Mutations in a minibinder directed at an XRE family transcriptional regulator

Target, an XRE family regulator from the Terrabacteria group (possibly one domain of the protein): MVGDVEVDGERLRRLRRERALSQQGLKRIAGVAQSTISELESGKRSAKLRTVRILAEALGVEPKELMKQTRARSSQASRRGTAAEG

Starting minibinder: MSPELRREAARYLRRQLRRAKRYLREHGTAESFFIGLVRLRRALARRGVPREEIRRYLRRVQRHVVGALRRGQDAAFERFLRE

Predicted starting complex, target first:
């Protein structure tokens, strides 16, 4: 159902700050609303994959570097059974 | 990327780093450098550099510039530019 990905907000903030970019500066480079950047950094929302790709390109990293590290095995053994996805 | 184009990009990036360090002192941000990277991406694309090659090059630029901006590692950035 959800096309959104969970963003590692602390890593996003670190990558932005390492480049000495304000949130407004990152908005200017990536075209993503400043409020969205703030909320992603604070962990208050997820993002569409397209948004993650745009931010990653602006920061010069792979998109997966902005995503929360998923449990490699995934704890969704039972959850995967939701028919909505399959 | 041709050696000539790489040298041209390096000259541009040296200028942008100098400006960005001045900006950092004055405004506390270095966003001018990264705006300059957007322009460089476009210029390289107009020169026919494949998109993936541009992406790889600019990622390396960003990795090295973080060291120059945060830790004064300007010599390492310069070595990268001379490759």
């Amino acid at each position: 159902m959800v096309g959104d990905v969970e963003v590692d907000g602390e890593r996003l903030r670190r990558l932005r700050r390492e480049r000495a970019l304000s949130q407004q500066g990152l908005k200017r480079i990536a075209g993503v609303a400043q409020s969205t950047i703030s909320e992603l950094e604070s962990g208050k929302r997820s993002a569409k994959l397209r948004t993650v790709r745009i931010l990653a390109e602006a920061l010069g990293v792979e998109p997966k570097e902005l995503m929360k590290q998923t449990r490699a095995r995934s704890s969704q053994a039972s959850r995967r059974g939701t028919a909505a996805e399959g | 990327m041709s050696p000539e184009l790489r040298r041209e990009a390096a000259r541009y990036l040296r200028r942008q780093l100098r400006r960005a360090k001045r900006y950092l002192r004055e405004h506390g941000t270095a966003e001018s450098f990264f705006i300059g990277l957007v322009r460089l991406r476009r210029a390289l694309a107009r020169r026919g550099v494949p998109r993936e090659e541009i992406r790889r090059y600019l990622r390396r630029v960003q990795r090295h510039v973080v060291g120059a901006l945060r830790r004064g590692q300007d010599a390492a950035f310069e070595r990268f530019l001379r490759e």

The target site comprises two mostly helical stretches, Glu18 to Ile29 and Glu57 to Glu62. Its hydrophobic residues Leu21, Ile29 and Leu59 lie among the charged Glu18, Arg19, Arg28, Glu57 and Glu62. The binder meets it with helices 2 and 3 and the loop before helix 2. All structures and binding effects described here are computed predictions, not measurements. Each round mutates the parent, the best binder so far, which is retained unless a replacement is stated.

1. In L24I/T29D/R51M/R55K, binder Leu24 and Thr29 start out grazing target Ala20, while Arg51 and Arg55 of helix 3 form salt bridges with target Glu57 and Glu62, respectively. With these mutations, predicted affinity falls sharply. No reliable pose emerges. Methionine cannot pair with a carboxylate and lysine has less reach than arginine, so weakened charge pairing may contribute.

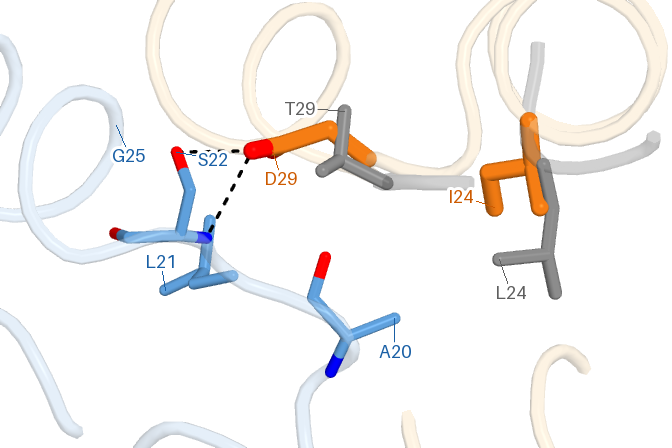
T29D and L24I near target Ala20, Leu21 and Ser22, with old side chains gray, new ones orange and target residues blue. These views use one predicted model apiece and draw its polar contacts as dashes; only those that persist from model to model count as bonds in the text.

2. F34I/R59Q alters binder Phe34 in helix 2, which rests against target Arg19, Leu21 and Ile29, and Arg59 in helix 3, which contacts target Gly60, the Val61 backbone and, through a salt bridge, Glu62. The predicted effect on binding is a large reduction. The binder cannot be placed confidently. Isoleucine may cover the hydrophobic patch less well than a ring, although the mutations are not separated.

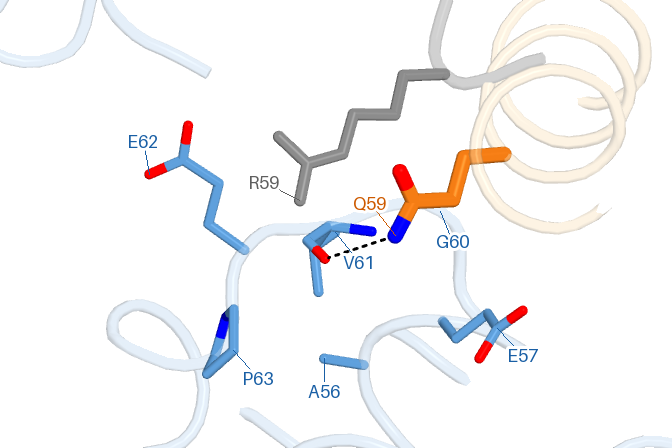
R59Q beside target Gly60, Val61 and Glu62.

3. A30S/F34Y/R51N/R59K changes binder Phe34, the salt-bridging Arg51 and Arg59, and loop residue Ala30, whose backbone hydrogen-bonds to that of target Ala20. Adding these mutations should make binding much weaker. The pose is uncertain; a hydroxyl on the hydrophobic patch and poorer charge pairing are both possible causes.

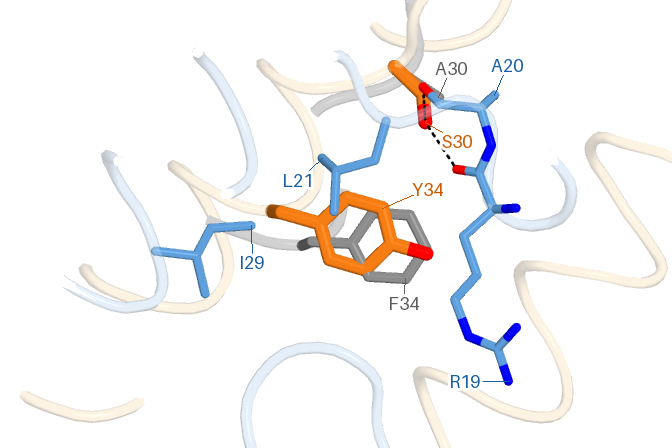
F34Y and A30S with target Arg19, Ala20, Leu21 and Ile29.

4. T29S/F34V/R51D/L69I revisits binder Thr29, Phe34 and Arg51 and includes Leu69, which brushes target Arg19. The variant is predicted to be strongly affinity-lowering. The pose shifts, and binder Ala30 loses its backbone hydrogen bond. Val34 keeps target Arg19 and Leu21 but misses Ile29, while Asp51 and Ile69 make no lasting contact. Valine is probably too short, and aspartate may be repelled by target Glu57.

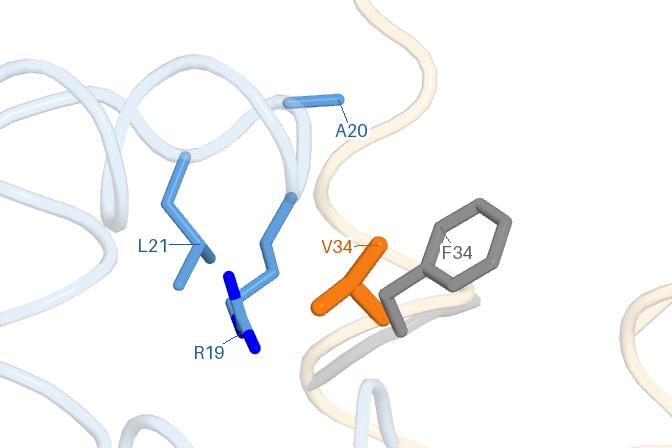
F34V near target Arg19, Ala20 and Leu21, with the old binder laid onto the new pose.

5. F34L/L69I replaces the binder's ring on target Arg19, Leu21 and Ile29, along with the leucine lightly touching Arg19. Computed affinity falls steeply, and no dependable pose is found. Since Leu69 contributes little contact, the ring is the likelier loss, suggesting that hydrophobicity alone is insufficient at position 34.

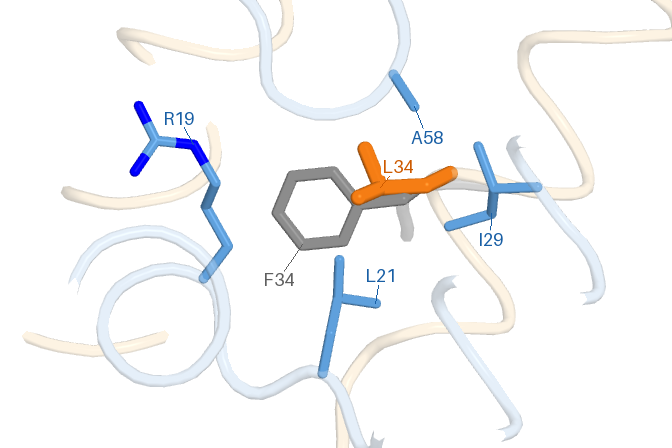
F34L among target Arg19, Leu21, Ile29 and Ala58.

6. E31F/R59E involves binder Arg59, paired with target Glu62, and Glu31 in helix 2, which hydrogen-bonds to target Ser22, lies against Gly25 and pairs with Arg28. Against the parent, the modelled effect is a large reduction in binding. The binder has no settled placement. A ring may crowd target Gly25, and the new glutamate would face a like charge on Glu62.

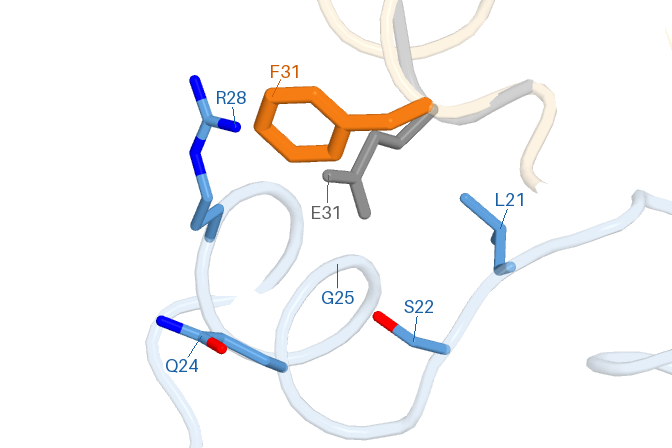
E31F near target Ser22, Gly25 and Arg28, with the variant laid onto the parent's pose.

7. Of the binder residues changed in Y23E/V38A/R63E/R82A, only Val38 reaches the target, lightly touching Ile29. These mutations should make binding much weaker. None of the new residues holds a contact, although binder Glu31 gains one with target Leu21. The contacts do not explain so large a loss.

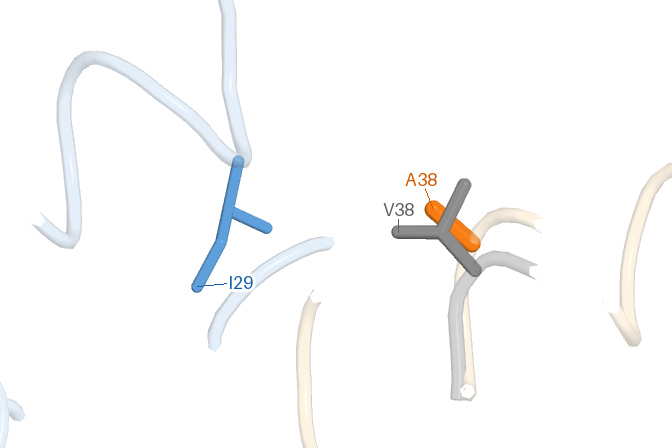
V38A beside target Ile29.

8. F34Y/R59Y puts tyrosine in place of binder Phe34, on the hydrophobic patch, and Arg59, beside target Gly60 to Glu62. The variant is computed to be markedly affinity-lowering. Tyr34 retains the old ring's partners, but Tyr59 touches only target Gly60, and binder Gln62 loses its hydrogen bond to target Arg19. These lost polar contacts may outweigh a new bond from binder Arg70 to the target Glu18 backbone.

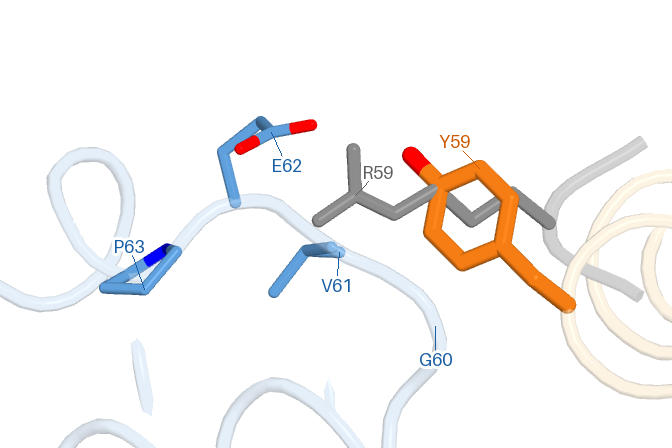
R59Y with target Gly60, Val61, Glu62 and Pro63.

9. A30L/V66I enlarges binder Ala30, backbone-bonded to target Ala20, and Val66 in helix 3, which lies against target Arg19. Predicted affinity drops considerably. Yet the old contacts persist, Leu30 adds packing against target Ala20, and binder Thr29 gains a hydrogen bond to that residue's backbone. The contacts leave this result unexplained.

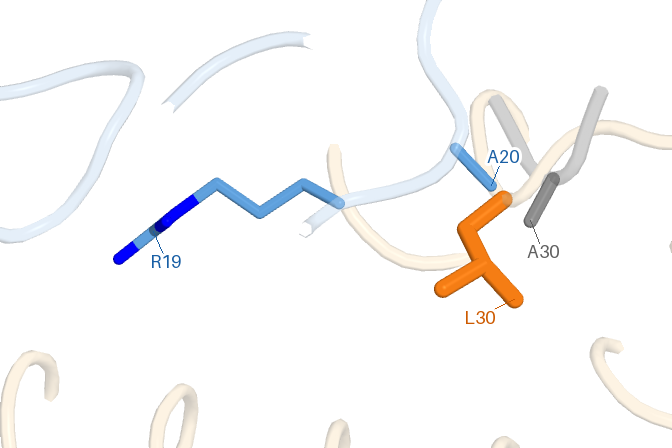
A30L next to target Arg19 and Ala20.

10. I35L/A43E changes two residues of binder helix 2: Ile35, which leans on target Arg28, and Ala43, which has no steady contact. The predicted effect is an improvement, and the variant becomes the parent. Leu35 reaches target Ile29 as well as Arg28, while Glu43 stays clear. Leucine branches farther from the backbone and may extend the hydrophobic contact beside binder Phe34, though a contribution from A43E cannot be excluded.

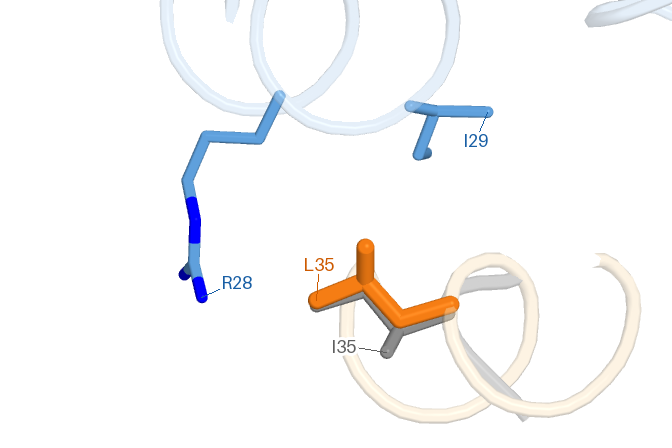
I35L against target Arg28 and Ile29.

11. Y23Q/R59Q replaces binder Tyr23, off the interface in helix 1, and Arg59, which in this parent lies against target Glu62 and pairs with it. Adding these mutations should make binding tighter, and both are carried forward. Gln59 rests on target Gly60 and hydrogen-bonds to Glu62; Gln23 makes no lasting contact. A neutral amide appears sufficient here, perhaps because binder Arg55 already pairs with target Glu62. This also points toward F34I as the liability in round 2.

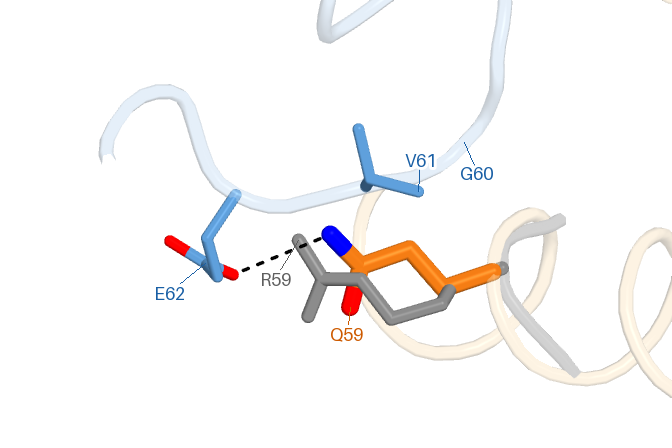
R59Q with target Gly60, Val61 and Glu62.

12. G28Y/Q62L alters binder loop residue Gly28, which skims target Ala20, and Gln62 in helix 3, which hydrogen-bonds to target Arg19 and the Ala58 backbone while touching Leu59 and Gly60. The variant is predicted to be strongly affinity-lowering. Tyr28 adds no contact, Leu62 keeps only target Gly60, and binder Gln59 loses its contact with that glycine. Leucine's inability to hydrogen-bond is a likely cause.

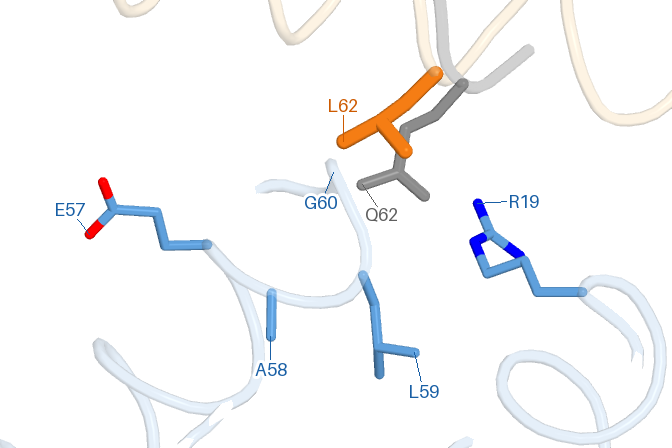
Q62L near target Arg19, Ala58, Leu59 and Gly60.

13. G28Q/F34R changes the same binder glycine together with Phe34, seated on target Arg19, Leu21 and Ile29. Modelled affinity falls sharply, and no credible pose is obtained. Arginine would bring a positive charge onto a hydrophobic patch flanked by target arginines, probably a poor match.

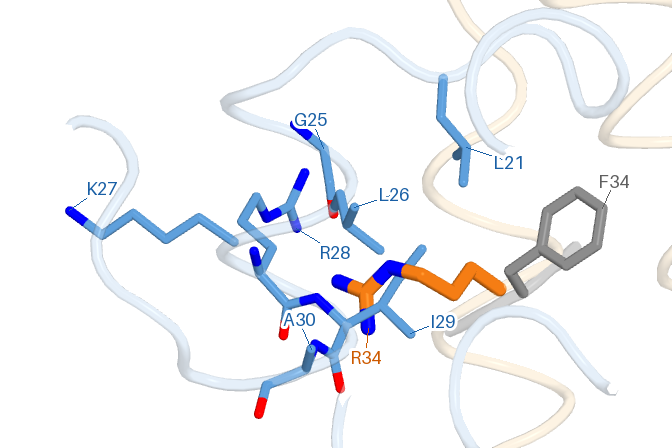
F34R near target Leu21, Arg28 and Ile29, with the variant laid onto the parent's pose.

14. Q59R/Q62F replaces binder Gln59, bonded to target Glu62, and Gln62, bonded to target Arg19 and Ala58. The predicted effect is a large reduction in binding. Arg59 regains its salt bridge and bonds to the target Gly60 backbone, while Phe62 covers target Ala58, Leu59 and Gly60 without hydrogen bonding. As earlier parents tolerate Arg59, the missing amide at position 62 probably matters more.

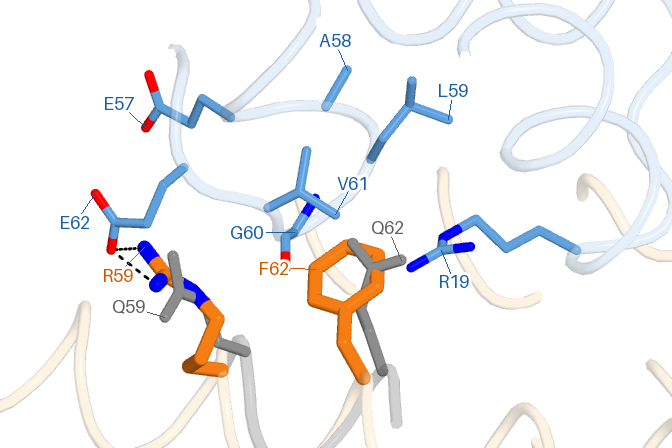
Q62F and Q59R with target Arg19 and Glu57 to Glu62.

15. R41F/Q59D/Q62Y/L69I changes both of those binder glutamines, the peripheral Leu69, and Arg41 in helix 2, which engages target Glu57 through a salt bridge and a bond to its backbone. These mutations should make binding far weaker. No pose is well supported. Plausibly, too many polar contacts disappear together, and aspartate may also repel target Glu62.

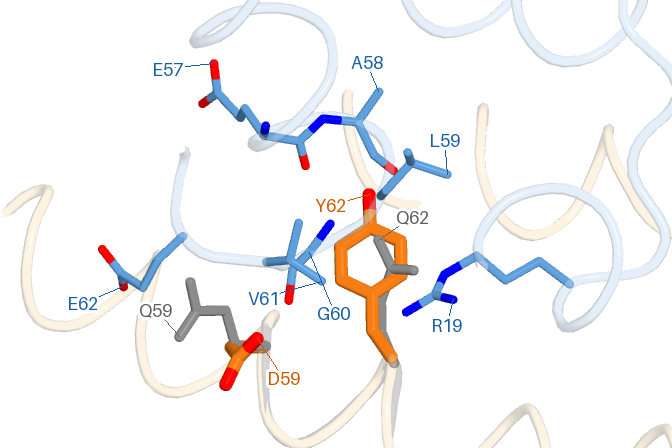
Q62Y and Q59D near target Arg19 and Glu57 to Glu62, with the variant laid onto the parent's pose.

16. T29F/A30V/R55Y/Q62N affects binder Thr29 and Ala30 beside target Ala20, Arg55 paired with target Glu62, and Gln62 spanning target Arg19 and Ala58. The variant is computed to be strongly affinity-lowering. The loop contacts change little, but Tyr55 only grazes target Val61 and Glu62, and binder Gln59 loses its hydrogen bond. Asn62 still bonds to target Arg19 but misses Ala58 and Leu59, suggesting that the amide needs glutamine's length.

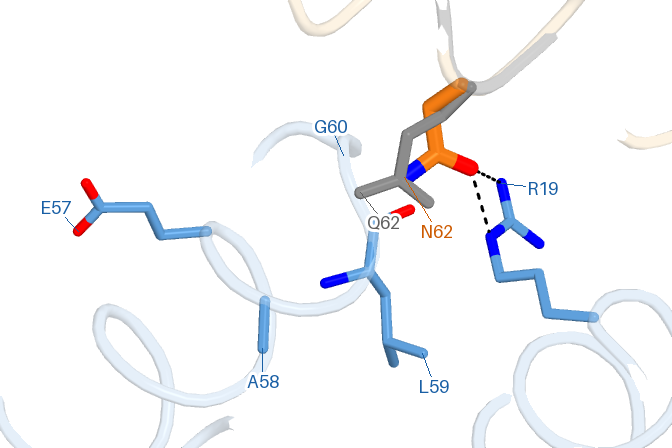
Q62N near target Arg19, Ala58, Leu59 and Gly60.

17. A30L/R55A exchanges binder Ala30, backbone-bonded to target Ala20, and Arg55, the salt-bridge partner of target Glu62. Predicted affinity falls substantially. Leu30 keeps the backbone bond and adds packing on target Arg19 and Ala20, whereas Ala55 has no steady contact. The lost salt bridge is a plausible cause, but A30L also accompanies the loss in round 9.

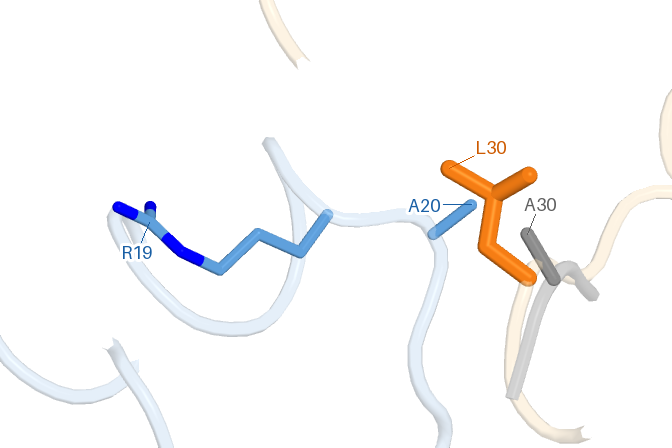
A30L beside target Arg19 and Ala20.

18. Y12F/E31T/R70Q/A76R changes binder Glu31, which touches target Gly25 and pairs with Arg28, and Arg70, which lies against target Glu18; binder Tyr12 and Ala76 are off the interface. The predicted effect is an improvement, and the variant becomes the parent. Thr31 gives up the salt bridge and nestles against target Leu21 and Gly25, Gln70 keeps target Glu18, and the other two remain out of contact. Compact threonine may suit this spot better than the ring of round 6, though no mutation is isolated.

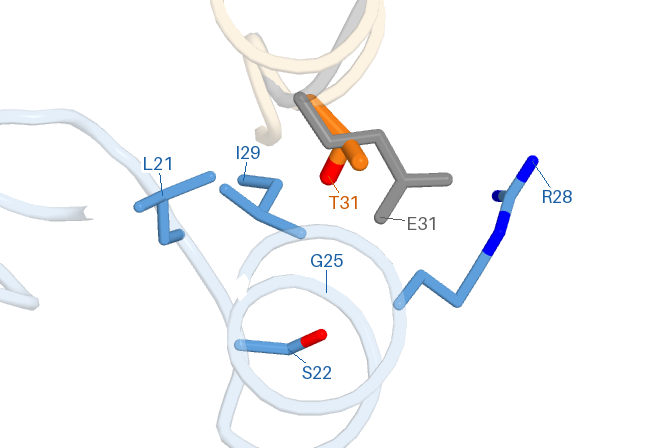
E31T with target Leu21, Ser22, Gly25, Arg28 and Ile29.

19. A30I/V38L/R51E/R55K alters binder Ala30 at target Ala20, Val38 at the edge of target Ile29, Arg51, now only brushing target Glu57, and Arg55, paired with target Glu62. Adding these mutations should make binding much weaker. The model yields no trustworthy pose. Loop crowding, repulsion from target Glu57 and lysine's shorter reach could each contribute.

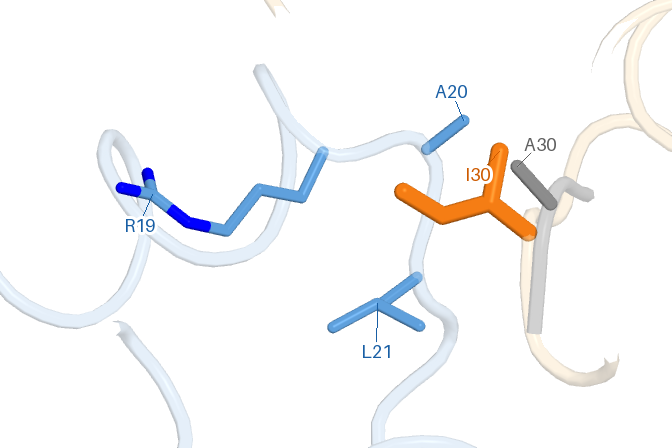
A30I near target Arg19, Ala20 and Leu21, with the variant laid onto the parent's pose.

The best design is that of round 18, carrying Y12F/Y23Q/E31T/I35L/A43E/R59Q/R70Q/A76R. It is predicted to bind far better than the starting design, with a confidently modelled interface.

Final minibinder: MSPELRREAARFLRRQLRRAKRQLREHGTATSFFLGLVRLRRELARRGVPREEIRRYLQRVQRHVVGALQRGQDARFERFLRE

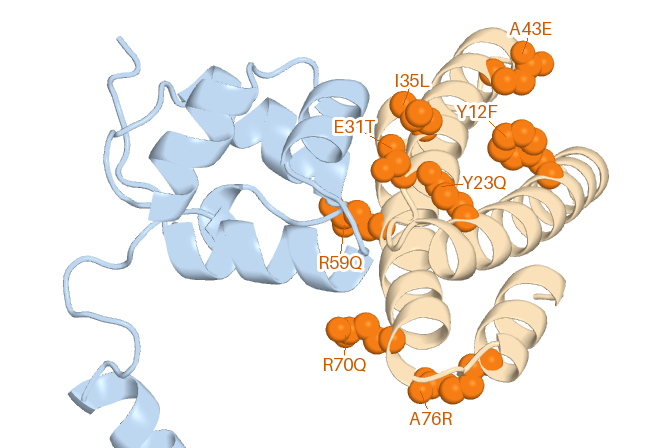
The final complex, with the target pale blue, the binder pale orange and side chains that differ from the start as orange spheres.

The predictions favor a hydrophobic center with polar contacts around it, although every assignment rests on combined mutations. On binder helix 2, they favor Phe34 across target Arg19, Leu21 and Ile29, flanked by compact Thr31 and by Leu35, with Arg41 paired to target Glu57. On helix 3, they favor Gln62 linking target Arg19 to the Ala58 backbone, and both Arg55 and the hydrogen-bonding Gln59 facing target Glu62. Binder Val66, Leu69 and Gln70 cover the edge at target Glu18 and Arg19, while the small Ala30 supplies a backbone bond to target Ala20.

The predictions disfavor variants that replace binder Phe34, Arg55 or Gln62, even conservatively, that enlarge positions 28 or 30, that put a ring at position 31, or that place acidic side chains opposite target Glu57 and Glu62. Additional contacts alone do not ensure better predicted binding.